Researcher: The target is the bacterial protein Gsl1434, with this sequence: MLEYILEFPEQLAGKTPDEIARMIGELPVGWQTETLRKGSKKGQGWVLREYNLEGQPTGRMIRWHPGGGRHGPQPYWRVNTFNGKSDIIC

The starting design is an 88-residue minibinder: QNLSEKDIDDDDDGLLDKLNYFRYLLKKLAKERKAKGESKASTIFIIAEALRQMRRFAEREASSKKMRRYALRQLDNIFREAVALVLA

Where does it sit?

Modeller: Against strands carrying the target's M61, R63, R78 and N80, and the surrounding loops. Nothing here is measured; structures and outcomes alike are computed.

Researcher: The first trial mutates the binder's first helix: D10->N, D11->E, D13->A and D17->W. D10 contacts target K38, R63 and Y76, D11 contacts target H71 and R78, and D13 and D17 form salt bridges with target R49. Is the set affinity-enhancing, affinity-reducing or neutral?

Modeller: Strongly affinity-reducing, by prediction. No reliable pose emerges. Losing negative charge beside a basic surface is a plausible cause, though no mutation is isolated.

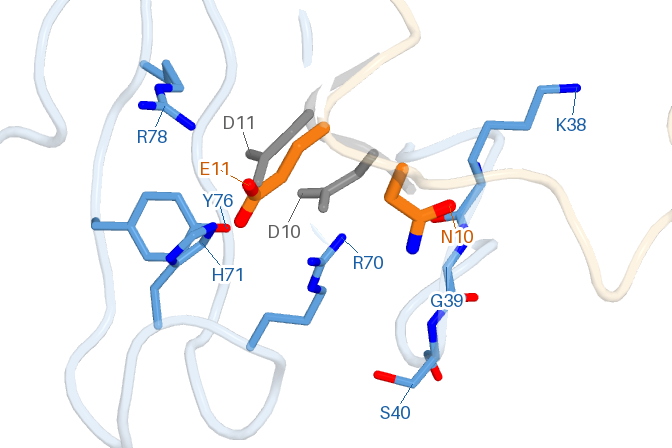
D10->N and D11->E laid onto the earlier pose, with old side chains gray, new ones orange, and target residues including K38, H71 and R78 blue. Each close-up shows one of several predicted models, with close polar atoms joined by dashes; the text goes by what most predictions agree on, which may be fewer bonds.

Researcher: Again from the start, take D10->Y and Y21->K. D10 hydrogen-bonds to target R63 and Y76, while Y21 rests against target N52 and T58. Does this favour binding or disfavour it?

Modeller: It heavily disfavours predicted binding, and the binder's placement becomes uncertain. Removing an acid while adding a lysine may suit this positively charged site poorly.

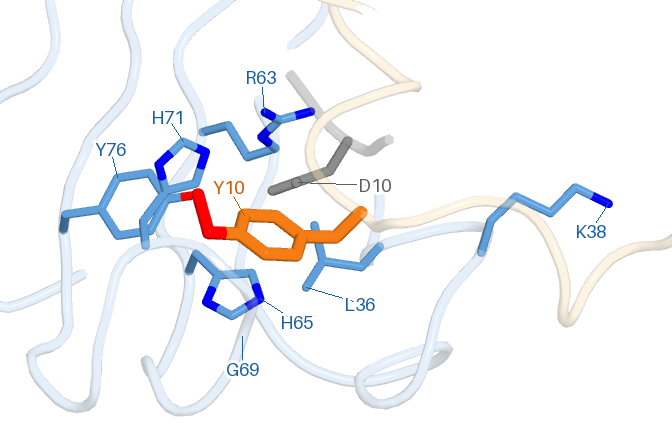
D10->Y, with target K38, R63 and Y76.

Researcher: Are D10->E and D17->E bad news for binding? D10 lies against target K38, and D17 meets target R49 and P57.

Modeller: Yes, predicted binding suffers, and there is no dependable pose. Glutamate keeps the charge but adds a methylene group, so reach may matter at one or both positions.

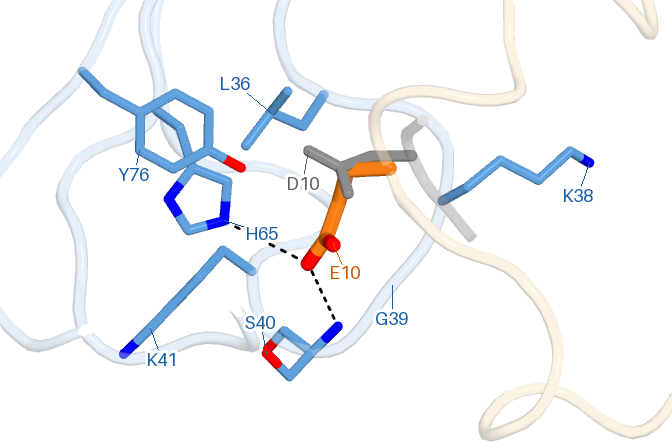
D10->E, with target K38, H65 and Y76.

Researcher: Next come G14->A, D17->I and R55->I. G14 grazes target G59, M61, R63 and N80, D17 pairs with target R49, and R55 has no stable partner on the target. Is complex formation favoured or disfavoured?

Modeller: Strongly disfavoured in the prediction, with no trustworthy arrangement. Isoleucine cannot keep D17's salt bridge, which may contribute, but the mutations cannot be judged separately.

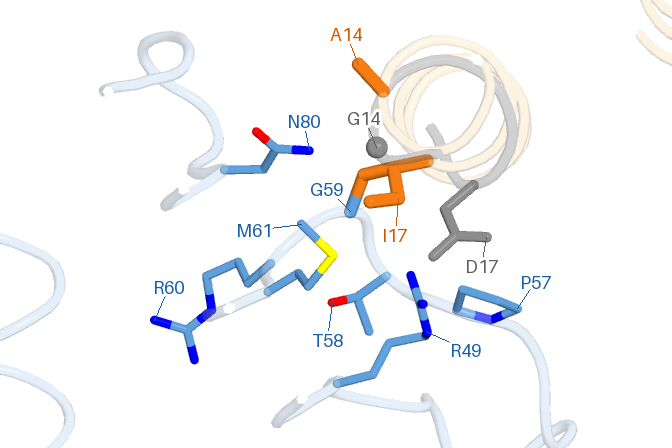
D17->I and G14->A, with target R49, P57 and N80.

Researcher: How would you categorise I8->L, Y24->I, E61->V and S63->P? On the target, I8 touches K38, Y24 touches E54 and Q56, E61 meets G84 and hydrogen-bonds to K85, and S63 brushes R70.

Modeller: As greatly reducing predicted affinity. The pose is unresolved, so contacts cannot explain it. Valine lacks a hydrogen-bonding side chain and proline restricts the backbone; either might matter.

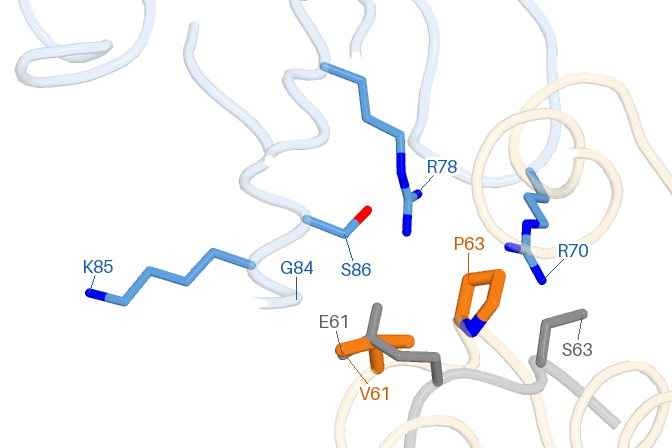
E61->V and S63->P, with target R70, G84 and K85.

Researcher: Do I8->W, D9->E, G14->A and K18->T favour binding? I8 leans on target K38, D9 pairs with target R70, G14 skims the surface, and K18 hydrogen-bonds to the backbone of target F82.

Modeller: They favour predicted binding, and this design becomes the reference, the one we build on and compare against. The pose shifts: W8 meets target R70, E9 only brushes target K38, and A14 settles against target N80. T18 hydrogen-bonds to the backbone of target T58 and touches target F82. Binder E5 loses its salt bridge to target K42, and D10 and D11 lose hydrogen bonds to target R63 and H71. A closer fit from alanine's methyl and threonine's short, branched side chain may outweigh those losses, but the credit belongs to the set.

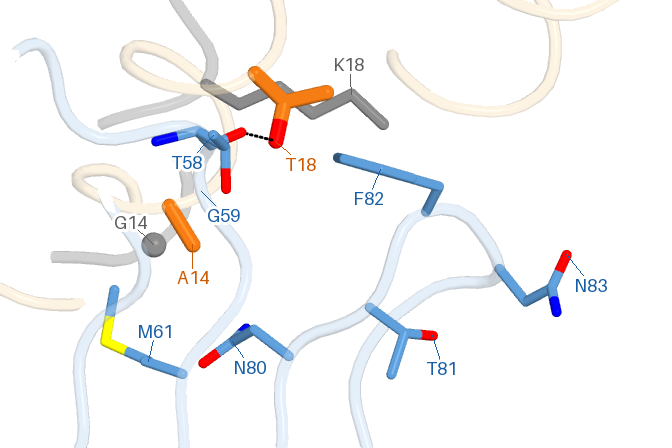
K18->T and G14->A, with target T58, N80 and F82.

Researcher: On that reference, are Y24->E and E38->L bad news? Y24 touches and hydrogen-bonds to target E54, while binder E38 makes no lasting target contact.

Modeller: No, good news: predicted binding rises, and both are carried forward. E24 only grazes target Q56 and L38 stays off the interface, so the contacts do not explain the gain.

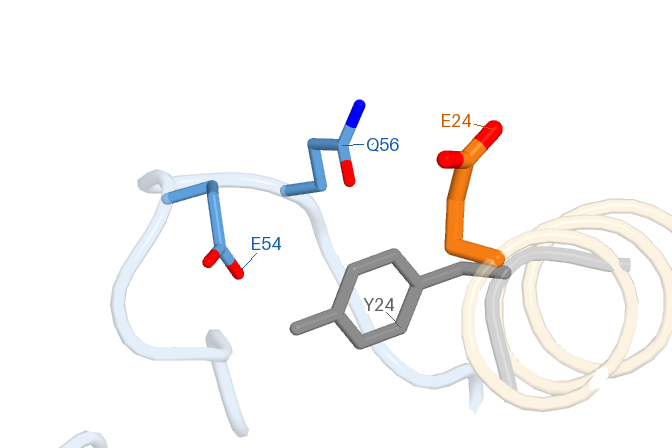
Y24->E, with target E54 and Q56.

Researcher: Is complex formation favoured by D17->T, Y21->F, R60->Q and E61->L? D17 touches target P57, and Y21 touches target N52, T58 and F82. R60 hydrogen-bonds to the backbone of target N83, and E61 has hydrogen bonding and a salt bridge to target K85.

Modeller: It is predicted to be strongly disfavoured, without a credible pose. Leucine cannot reproduce E61's charge pairing, one possible cause among several altered polar groups.

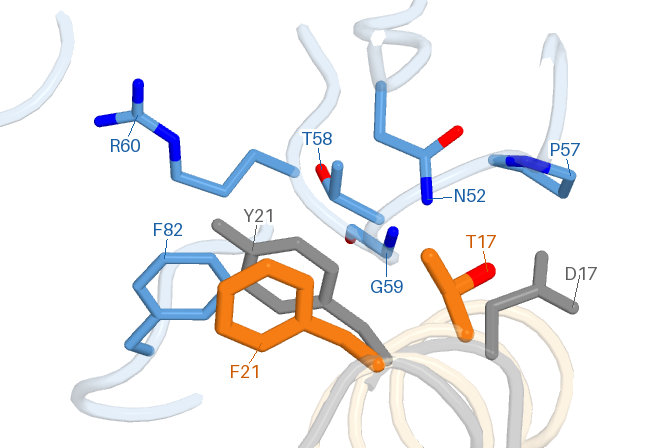
D17->T and Y21->F laid onto the earlier pose, with target N52, P57, T58 and F82.

Researcher: Categorise E9->D, F57->L and R80->I. In the current reference E9 forms a salt bridge with target R70, F57 lies across target F82, N83 and G84, and binder R80 is off the interface.

Modeller: Affinity-enhancing, by prediction, and this is the new reference. D9 keeps the salt bridge, L57 touches just target N83, and I80 gains no target partner. Position 57 apparently manages without an aromatic ring, but these contacts leave the improvement unexplained.

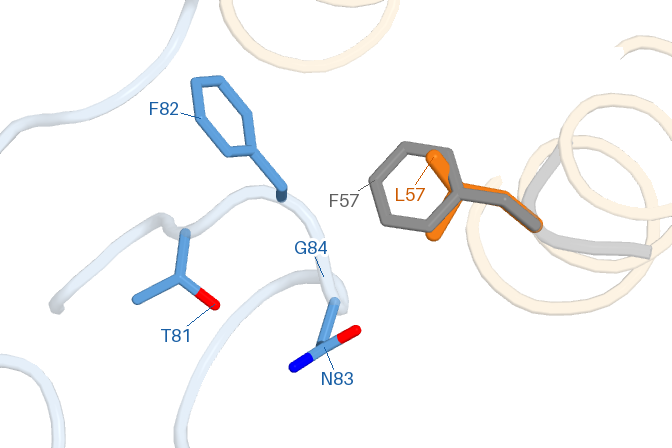
F57->L, with target F82, N83 and G84.

Researcher: Do D13->E, T18->S, L57->E and S63->G favour or disfavour binding? D13 now pairs with target K38, T18 engages target T58 and F82, L57 touches target N83, and S63 has no steady partner.

Modeller: They greatly disfavour modelled binding, leaving the placement unclear. Serine lacks threonine's methyl and glutamate puts charge where leucine packed, so lost nonpolar contact is one possibility.

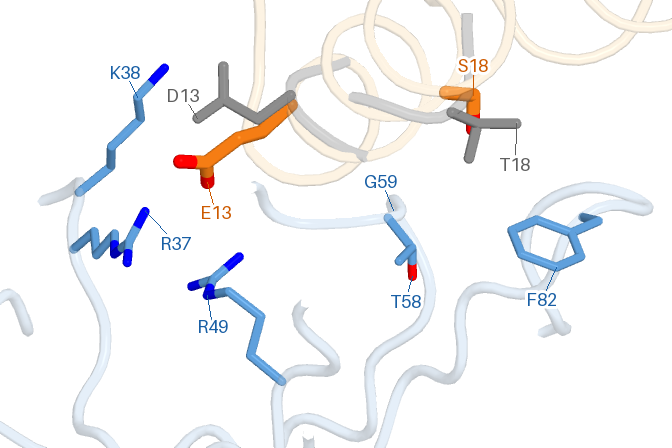
D13->E and T18->S laid onto the earlier pose, with target K38, T58 and F82.

Researcher: Is there bad news in D17->E, T18->I, I46->L and L51->Y? D17 rests on target P57, and T18 hydrogen-bonds to the backbone of target T58. Binder I46 and L51 lie outside the interface.

Modeller: Yes, predicted binding suffers badly, although E17 gains salt bridges to target R37 and R49. I18 touches target G59 and F82, but the hydrogen bonding to T58 disappears. The missing hydroxyl may be costly, or the other mutations may disturb the binder's own packing.

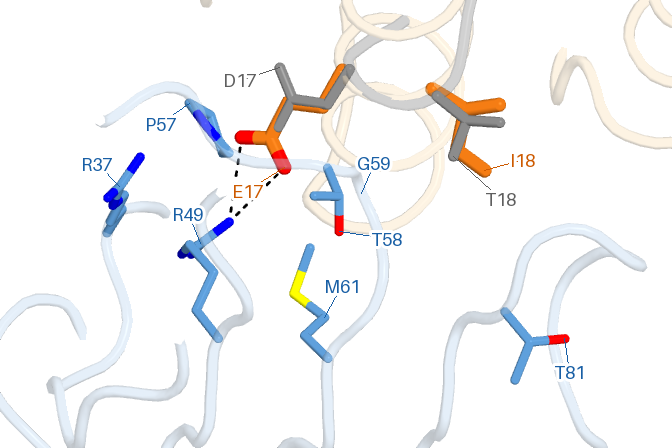
D17->E and T18->I, with target R37, R49, T58 and G59.

Researcher: Take W8->E, D10->N, A14->H and D17->Y. W8's backbone now hydrogen-bonds to target K38. D10 touches target R63, A14 target G59 and N80, and D17 target P57. Is the complex favoured or disfavoured?

Modeller: Heavily disfavoured, as computed, and no convincing pose appears. Histidine may crowd the space alanine fills, and removing the aspartates could add to the cost.

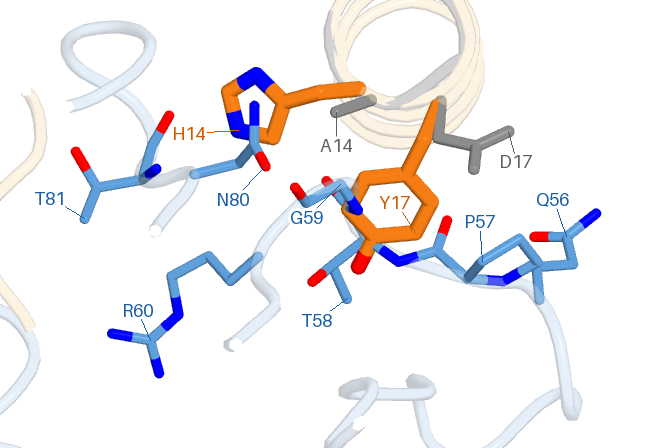
D17->Y and A14->H laid onto the earlier pose, with target P57, G59 and N80.

Researcher: Which category fits D9->V with D10->E? D9 pairs with target R70, and D10 sits against target R63.

Modeller: Sharply affinity-reducing in the prediction. E10 still touches R63, but V9 has no lasting target contact. Losing the R70 salt bridge is a likely contributor, and a new one between binder D11 and target K85 apparently does not compensate.

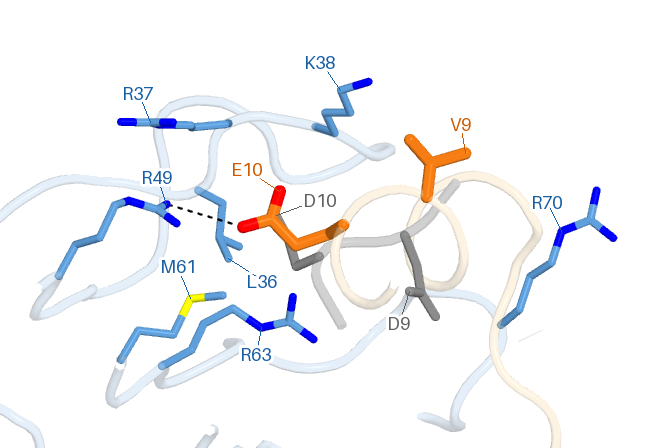
D10->E and D9->V, with target K38, R63 and R70.

Researcher: Do L57->Y and R60->P favour binding? L57 touches target N83, and R60 hydrogen-bonds to that residue's backbone.

Modeller: They strongly disfavour predicted binding. Y57 spreads over target F82, N83 and G84, but P60 loses touch with the target. Proline cannot donate arginine's hydrogen bond and may distort the second helix, which could outweigh the broader packing.

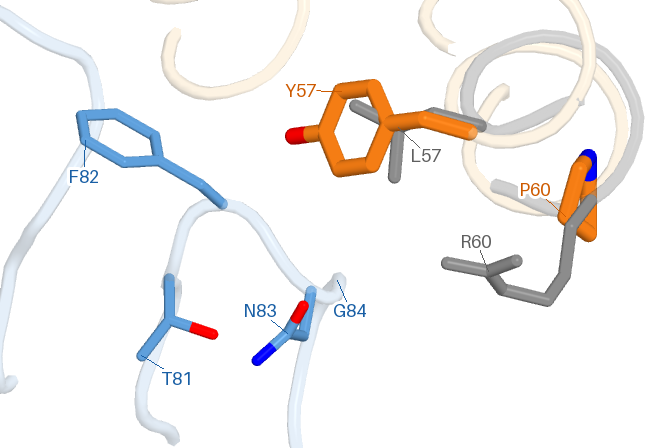
L57->Y and R60->P, with target F82, N83 and G84.

Researcher: Are D10->N, D13->Y, E24->L and R60->Y bad news? D10 touches target R63, D13 pairs with target K38, E24 brushes target Q56, and R60 bonds to target N83.

Modeller: Yes, expected binding falls steeply. N10 and L24 keep similar contacts, but Y13 and Y60 merely graze the target. The salt bridge to target K38 goes, as does the one from binder E61 to target K85. The aromatic rings seem poor substitutes for those polar links.

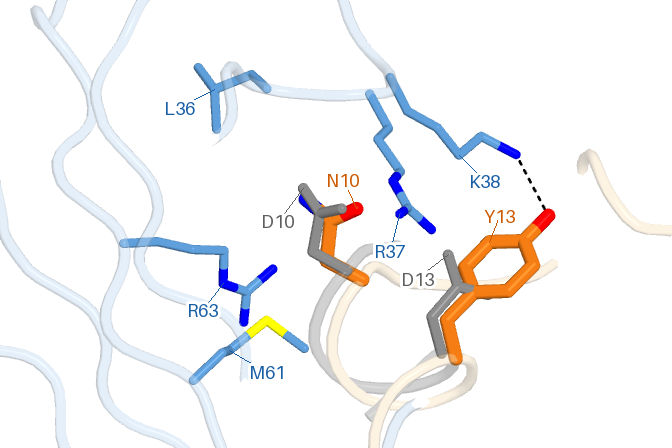
D10->N and D13->Y, with target K38 and R63.

Researcher: Is complex formation favoured or disfavoured by A14->G, D17->N and L57->F? A14 sits against target G59 and N80, D17 against target P57, and L57 against target N83.

Modeller: Greatly disfavoured, by prediction. N17 retains its contact and F57 adds target G84, but G14 only skims the surface. Binder D11 trades contacts with target R78, N80 and K85 for contact with H71. Alanine's methyl may help seat the helix, although it did not rescue the earlier set containing D17->I.

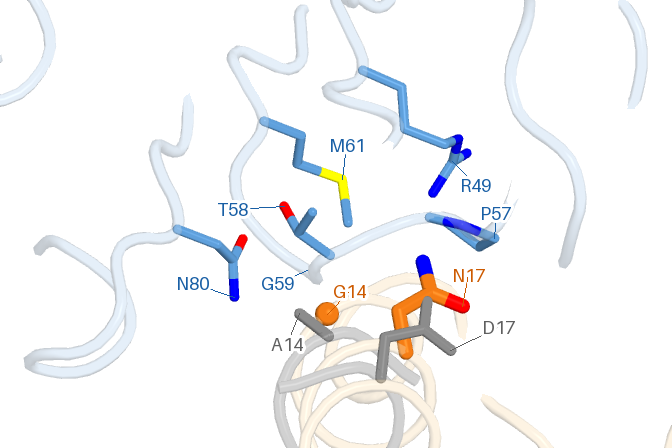
D17->N and A14->G, with target P57, G59 and N80.

Researcher: Categorise W8->F with T18->S. W8 bonds through its backbone to target K38, while T18 bonds to target T58 and leans on target F82.

Modeller: Strongly affinity-reducing, as modelled, with no reliable pose. Both sets containing S18 fare badly, suggesting that threonine's methyl matters alongside its hydroxyl, though the smaller ring at position 8 could also be responsible.

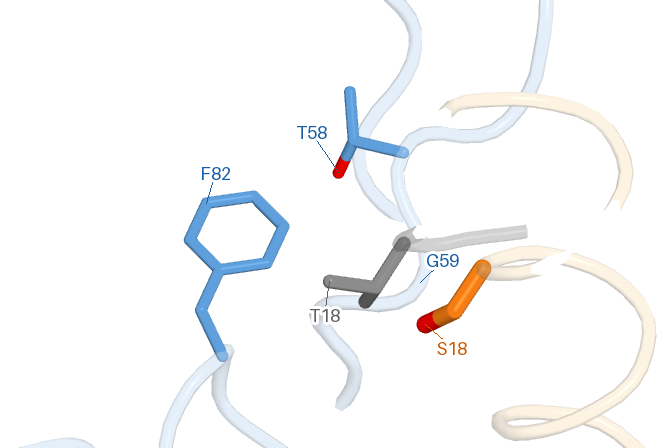
T18->S, with target T58, G59 and F82.

Researcher: Which design comes out best overall?

Modeller: The reference carrying I8->W, G14->A, K18->T, Y24->E, E38->L, F57->L and R80->I, with position 9 back at aspartate. Its predicted binding is far better than the starting design's, and its interface is confidently modelled. Its sequence is: QNLSEKDWDDDDDALLDTLNYFRELLKKLAKERKAKGLSKASTIFIIAEALRQMRRLAEREASSKKMRRYALRQLDNIFIEAVALVLA

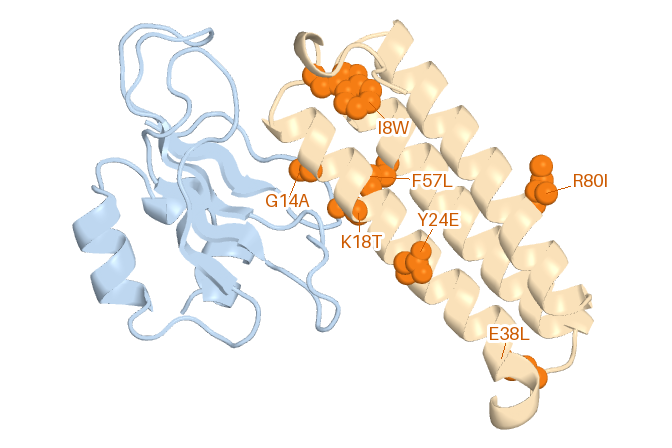
The whole final complex, with the target pale blue, the binder pale orange, and side chains that differ from the start as orange spheres.

Researcher: What does this target want from a binder?

Modeller: The predictions favour short acidic side chains facing its basic residues. Binder D9 pairs with target R70, D10 rests on target R63, D11 pairs with target R63 and R78, and D13 with target K38.

Further along the first helix, they favour a small alanine at 14 against target G59 and N80, aspartate at 17 beside target P57, and threonine at 18, which combines packing with hydrogen bonding to the backbone of target T58. The binder's aromatic Y21 and F22 join T18 around target F82. On the second helix, they favour nonpolar L57 and hydrogen-bonding R60 at target N83, with acidic E61 at target K85.

They argue against neutralising or lengthening the aspartates at 10, 13 and 17, removing the acid at 9 or 61, adding bulk at 14, giving up threonine's methyl or hydroxyl at 18, and putting proline at 60. Every trial combines mutations, so each of these preferences remains an inference.